The target was the transcription regulator PadR N-terminal domain-containing protein.

Target sequence: MTNIRLTKPTMAVLEALFGSTPDAPAWGLSICRQADLGPGTVYPILDRLLERGWVRSWDEEDAHPGRPARRFYEFTGAGRHQAREALEARAARRARFSLRPTGGAA

Starting binder sequence: MSSEEEDLEIMLRLIRRLRRAYRRNRRPNEEDIRDLAELARLFEKWDRLGLIIPPELFDAAWQLFYSFRKFTGRLFLPEEVIERQMRRLAQ

This is the structural model for those sequences.
């Protein structure tokens, strides 16, 4: 089972996926561009999201013989909910700790 | 037919073969390794010439290089080649 750590790159990939629509589905390069990350960072994150079941993928129906099908990604229903909950929980933790001096008591 | 048009046809053919091979979900055979190596050589050729690989081709190829590395233990294409192509595509 793959753990999903909410690192800055992972959050950027999740935000790109949240911003996609059925008319403009996310694919590898579109995610790289939106997240401002290289494919060497994005694709390992996508693999972890796929393995955890947060995201699913499918190949574009090939209508043009001169280019390969793109692979599209979207949240699964459970994955969207889990990602939103994880991001909200992280934001709540940071909000509480941002009101205290560094190195102060809990 | 131009050399670049031939390269693109070969790249597309290799991508399609490698996608079929990856669906078997097992270690690549010798043909798969040769196909990966040839795809990488074409990318390196285009990199040296400053040519832009079409975005869909680039994305499909990168996905294959990355996906197969769990079996081969290495990325067939150097990261600097990838980074240069990303810059060219971003303009």
């Amino acid at each position: 089972m793959t753990n999903i750590r909410l690192t800055k790159p992972t959050m950027a990939v999740l935000e790109a996926l949240f911003g996609s629509t059925p008319d403009a589905p996310a694919w590898g390069l579109s995610i790289c561009r939106q997240a401002d990350l290289g494919p060497g960072t994005v694709y390992p994150i996508l693999d972890r999201l796929l393995e955890r079941g947060w995201v699913r993928s499918w190949d574009e129906e090939d209508a043009h013989p001169g280019r390969p099908a793109r692979r599209f990604y979207e949240f699964t229903g459970a994955g969207r909910h889990q990602a939103r909950e994880a991001l909200e929980a992280r934001a709540a933790r940071r909000a509480r700790f941002s009101l205290r001096p560094t190195g102060g008591a809990a | 037919m131009s050399s670049e048009e031939e390269d693109l046809e070969i790249m597309l053919r290799l991508i399609r073969r490698l996608r079929r091979a990856y669906r078997r979900n097992r270690r690549p055979n010798e043909e798969d390794i040769r196909d990966l190596a040839e795809l990488a050589r074409l990318f390196e050729k285009w990199d040296r010439l400053g040519l832009i690989i079409p975005p869909e081709l680039f994305d499909a190829a990168w996905q294959l290089f990355y996906s197969f590395r769990k079996f081969t233990g290495r990325l067939f294409l150097p990261e600097e080649v990838i980074e240069r192509q990303m810059r060219r595509l971003a303009q």

All structures and outcomes here were computed by a prediction model, and binding was never measured.

The first mutant carried L89F, in binder helix 4, and its predicted interface was about as stable as before. Leu89 had only grazed target Leu29 and Arg33. Phe89 rested against Leu29 and made a backbone hydrogen bond with Arg33, but these closer contacts brought no clear benefit, and the starting design remained the current lead.

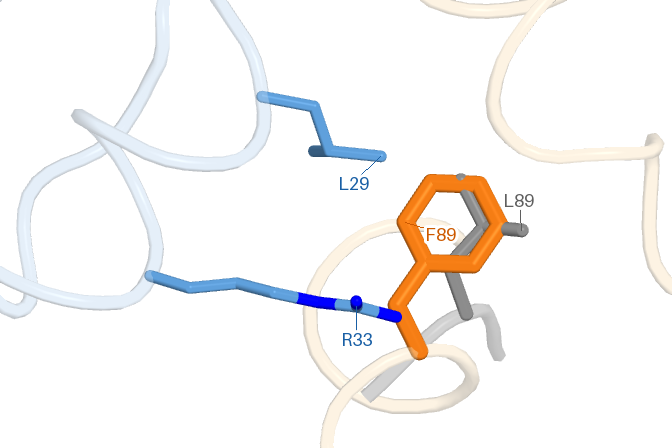
L89F beside target Leu29 and Arg33, with the old side chain gray, the new one orange and target residues blue. Only one of the repeated predictions is pictured each time, with dashes for its possible hydrogen bonds; the text counts only contacts that most of the models share.

Predicted affinity after Q63E, in binder helix 3, stood roughly level with that of the current lead. Like Gln63, Glu63 lay against target Tyr43 and Arg71, and it added a salt bridge to Arg71. The cost of stripping water from a carboxylate may have offset that attraction.

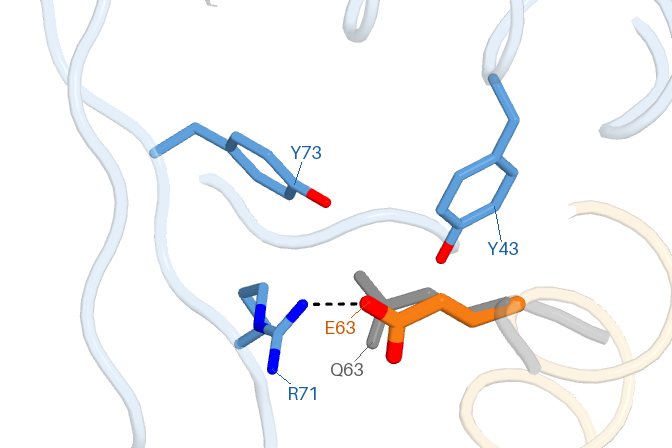
Q63E with target Tyr43, Arg71 and Tyr73.

With L12A, R19N and F58W together, modelled binding worsened sharply. In binder helix 1, Leu12 had covered target loop residues Gly66, Arg67 and Pro68, and Arg19 had hydrogen-bonded to the backbone of target Ala69. In helix 3, Phe58 had touched target Leu29. The mutant could not be placed reliably, and no single substitution could be blamed.

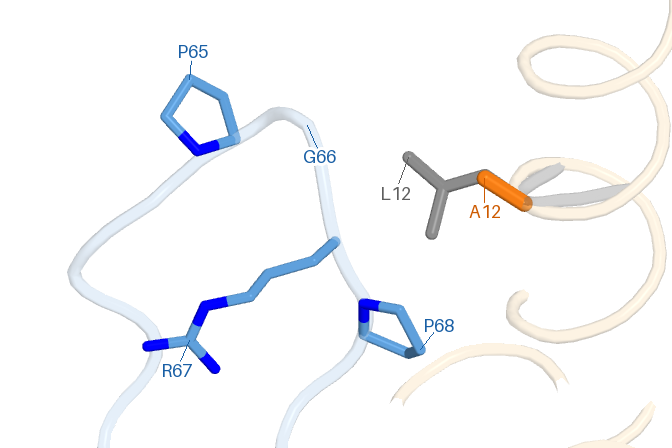
L12A, overlaid on the earlier design's pose, with target Pro65 through Pro68.

The mutant combining L12T, P55F and E56V had far lower predicted affinity than the current lead. It shortened binder Leu12, enlarged Pro55, which had skimmed target Trp27 and Leu29, and replaced Glu56, which had met target Trp27, Arg67, Pro68 and Arg70. No dependable arrangement emerged to show what the new residues did.

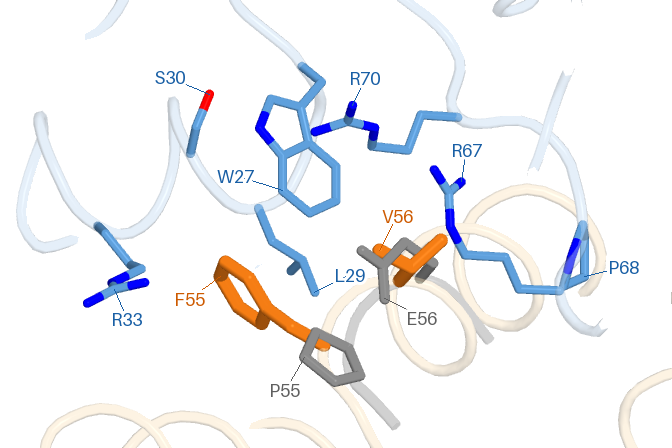
E56V and P55F near target Trp27, Leu29, Arg67, Pro68 and Arg70.

After A60L, the modelled interface was much less stable, and the binder's position became uncertain. Ala60, in helix 3, had sat against target Pro68. A methyl group can fit where a branched side chain cannot, so leucine probably crowded the target loop.

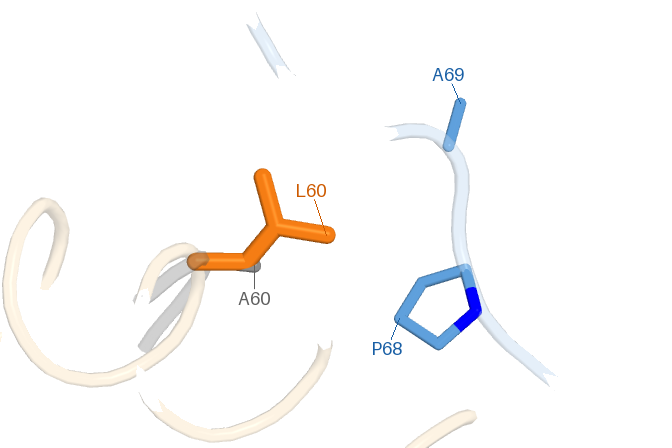
A60L beside target Pro68 and Ala69.

Computed affinity after Y66T fell far below that of the current lead. Binder Tyr66, in helix 3, had lain against target Tyr43 and Pro44, whose rings suit an aromatic partner. Threonine was presumably too short to cover them, although the mutant gave no trustworthy pose to confirm this.

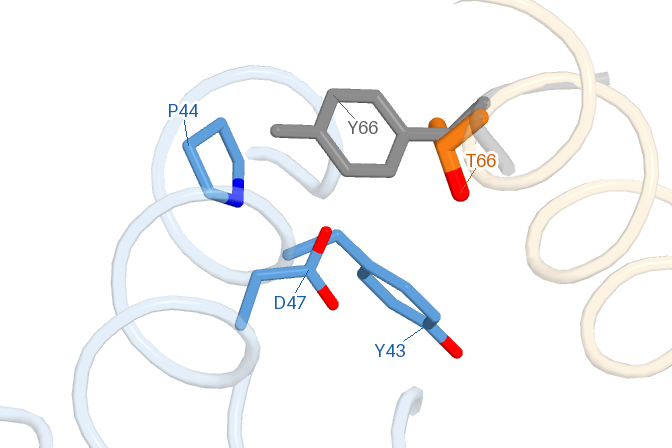
Y66T, overlaid on the earlier design's pose, with target Tyr43, Pro44 and Asp47.

When L12A, D59R and Q63L were combined, predicted binding worsened greatly and the docking became unreliable. Binder Asp59 had nestled against target Trp27, Gly28 and Leu29, hydrogen-bonding to the Leu29 backbone and to Tyr43. Arginine would be a poor replacement for this small hydrogen-bond acceptor, but changing binder Leu12 and Gln63 could also have contributed.

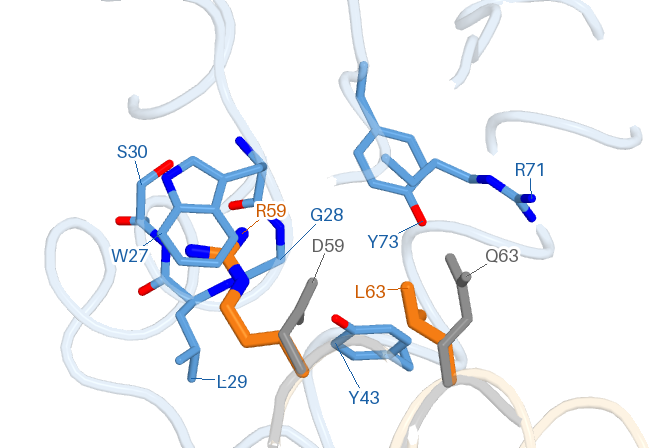
D59R and Q63L, overlaid on the earlier design's pose, near target Trp27, Leu29, Tyr43 and Arg71.

The L57F mutant had higher predicted affinity and became the current lead. Leu57, in helix 3, had reached only target Pro68, whereas Phe57 also reached Arg67, and binder Ile15 now touched Pro68 too. Broader coverage of this loop apparently outweighed losses elsewhere, including the hydrogen bond from binder Asp59 to target Leu29.

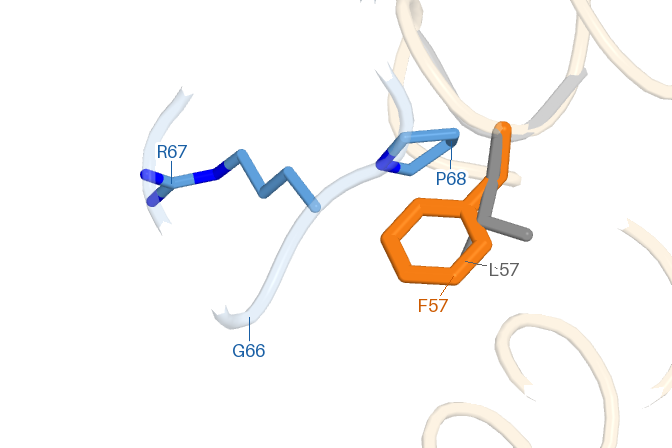
L57F with target Gly66, Arg67 and Pro68.

The interface after E56R was predicted to be far less stable. In the current lead, binder Glu56 touched target Pro68 and Arg70. Arg56 formed a salt bridge with target Glu60 but lay against Arg67 and Arg70, close to the latter's positive charge. Repulsion probably outweighed the new pairing.

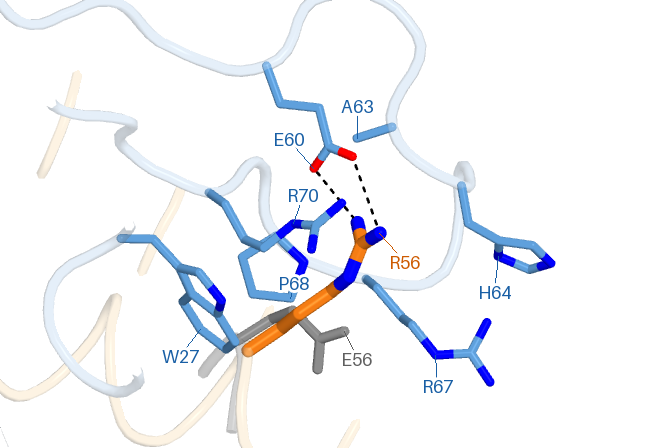
E56R among target Glu60, Arg67, Pro68 and Arg70.

Expected affinity after I15L, F58Y and D59N stood below that of the current lead. Leu15 kept the contact with target Pro68, while Tyr58 kept target Leu29 but lost Pro39. Asn59 exchanged packing against target Leu29 for a hydrogen bond to its backbone. This mutant alone could not separate the three effects.

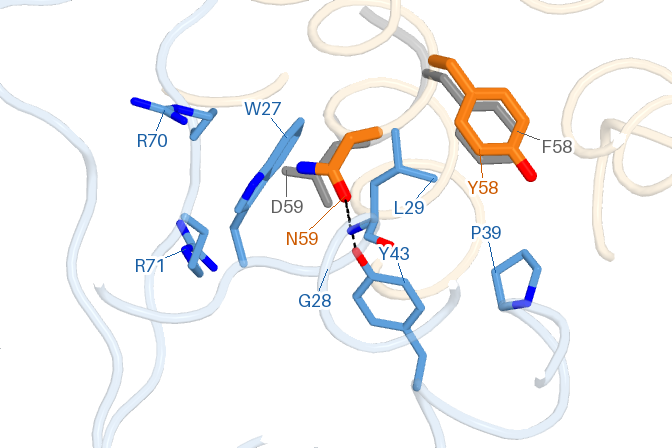
D59N and F58Y with target Trp27, Leu29, Pro39 and Tyr43.

With I15F, in helix 1, modelled binding weakened. Both side chains touched target Pro68, so the larger ring found no new partner. Contacts elsewhere were both gained and lost, and they did not clearly explain the decline.

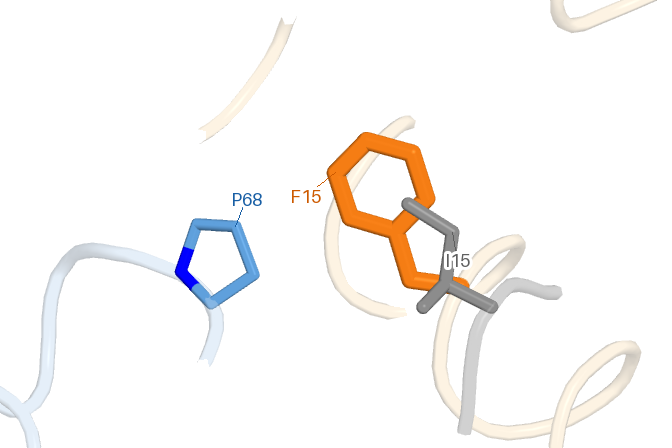
I15F beside target Pro68.

The Q63E mutant, now built on the design carrying Phe57, had predicted affinity similar to that of the current lead. Glu63 kept the glutamine's contact with target Tyr43 and again paired with Arg71. The salt bridge offered no clear advantage in either background, and Gln63 stayed.

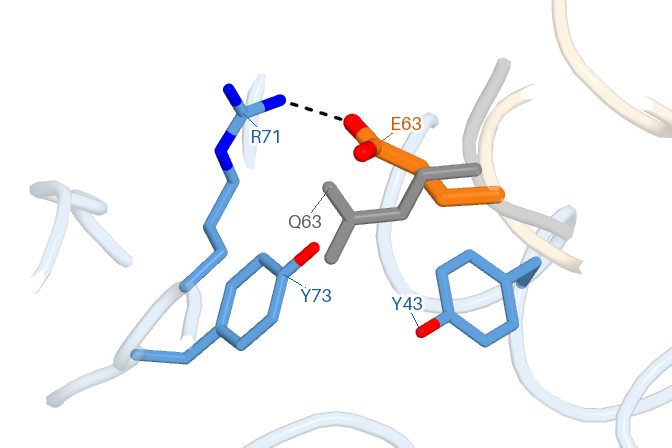
Q63E near target Tyr43, Arg71 and Tyr73.

After D59N alone, the computed interface was less stable. Asn59 preserved the contact with target Trp27 and the hydrogen bond to Tyr43, and again traded packing on Leu29 for a bond to its backbone. Binder Trp62 lost its hydrogen bond to target Pro39. The aspartate's charge may have mattered near this arginine-rich surface, which would also fit both triple mutants that replaced it.

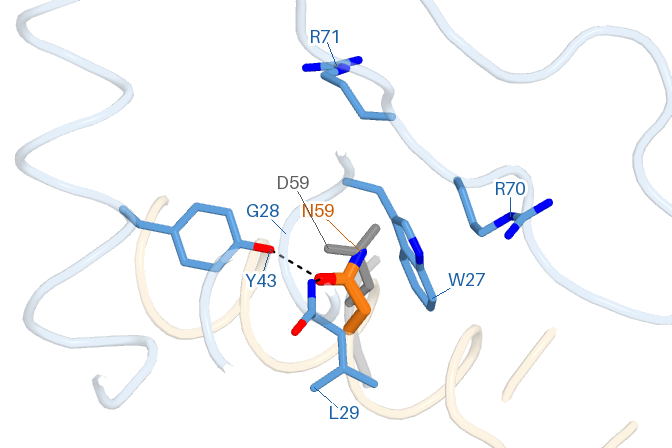
D59N with target Trp27, Leu29, Tyr43, Arg70 and Arg71.

Predicted affinity after E6R, Y22E and S67Y rose above that of the current lead, and all three substitutions were carried forward. Tyr22, in helix 1, had made no persistent contact, whereas Glu22 formed a salt bridge with target Arg71. Binder positions 6 and 67 had no lasting target partner before or after. The salt bridge was a plausible cause, but no mutant isolated it.

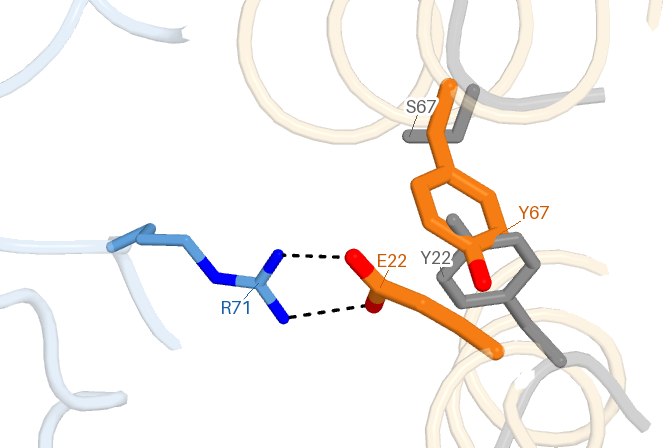
Y22E and S67Y shown with target Arg71.

With W62M, in helix 3, modelled binding improved, and this mutant became the current lead. Met62 touched target Pro39 and Tyr43, as tryptophan had. Binder Lys70 gained a salt bridge with target Glu51, and binder Asp59 moved a hydrogen bond from the backbone of target Leu29 to that of Arg71. The slimmer, flexible methionine may have let the helix settle more favorably.

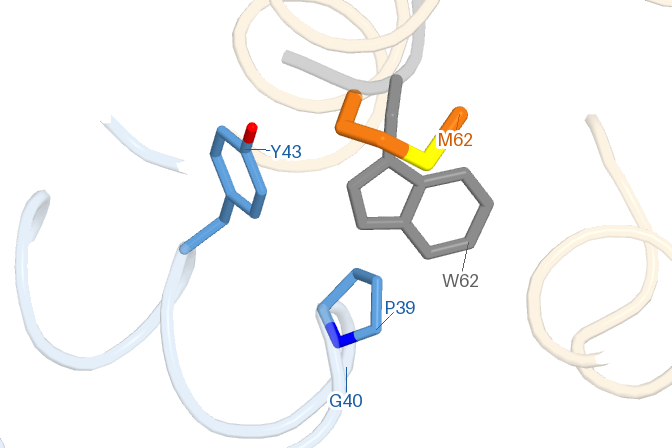
W62M beside target Pro39, Gly40 and Tyr43.

The E56Y mutant had about the same predicted affinity as the current lead and was not kept. Tyr56 retained the glutamate's contacts with target Arg67 and Arg70 and added Trp27. A negative charge therefore seemed dispensable here, suggesting that E56R had suffered mainly from introducing a positive one.

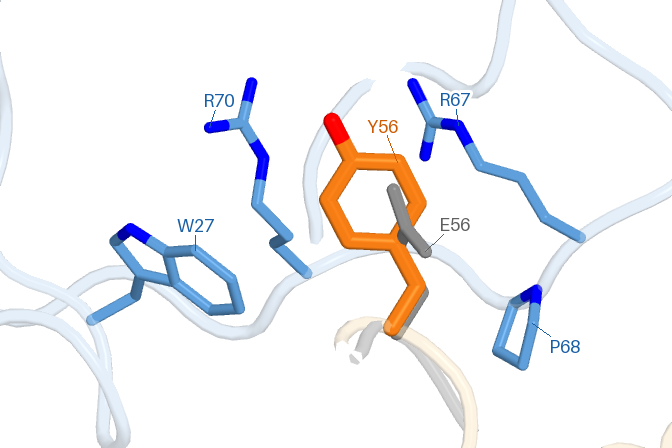
E56Y with target Trp27, Arg67, Pro68 and Arg70.

After I15L, R16K and K70Y, the modelled interface was about as stable as before, leaving the current lead unchanged. Leu15 still touched target Pro68, but Lys16 lacked the arginine's hydrogen bond to the backbone of target Pro65, and Tyr70 gave up salt bridges with target Asp47 and Glu51. Those polar contacts may have contributed little, or the substitutions may have offset one another.

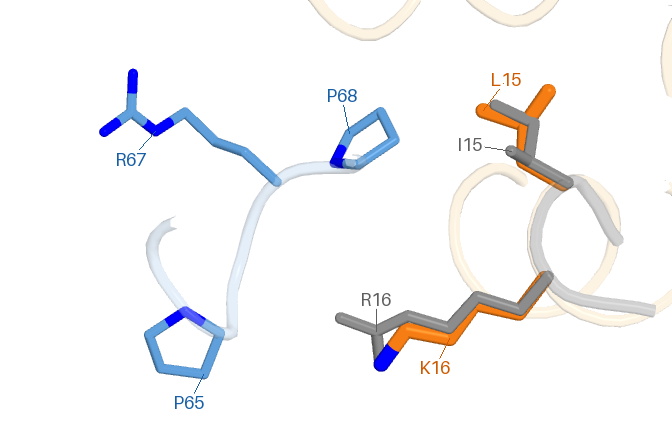
I15L and R16K near target Pro65, Arg67 and Pro68.

The best design overall carried E6R, Y22E, L57F, W62M and S67Y. It was predicted to bind far better than the starting design, with a confidently modelled interface.

Final binder sequence: MSSEERDLEIMLRLIRRLRRAERRNRRPNEEDIRDLAELARLFEKWDRLGLIIPPEFFDAAMQLFYYFRKFTGRLFLPEEVIERQMRRLAQ

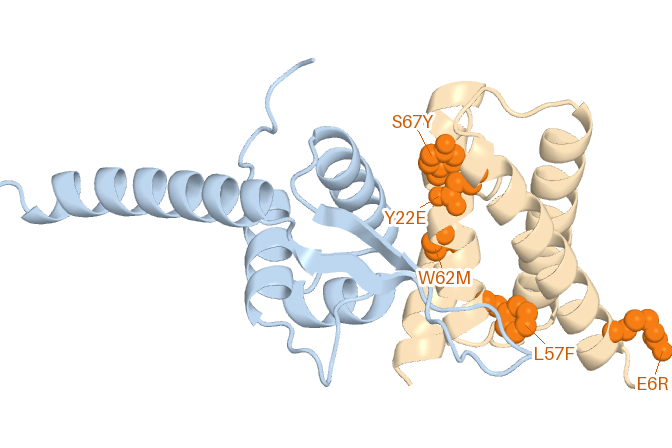
The whole final complex, with the target pale blue, the binder pale orange and side chains that differ from the start as orange spheres.

Against this target, the predictions favored nonpolar coverage of two surfaces. Binder Leu12, Ile15, Phe57 and a small Ala60 surrounded the target loop at Pro68, with phenylalanine preferred to leucine at 57. Binder Phe58, Met62, Tyr66, Ile82 and Met86 covered the patch formed by target Leu29, Pro39, Tyr43 and Pro44, with methionine preferred to tryptophan at 62 and tyrosine strongly preferred to threonine at 66. Among polar binder residues, the predictions favored aspartate at 59 and possibly glutamate at 22, facing target Arg71.

They disfavored extra bulk at binder positions 15 and 60, a positive charge at 56 and loss of the acid at 59. Every mutant that shortened Leu12 also fared badly, though always alongside other substitutions. An added salt bridge or hydrogen bond did not by itself ensure better predicted binding.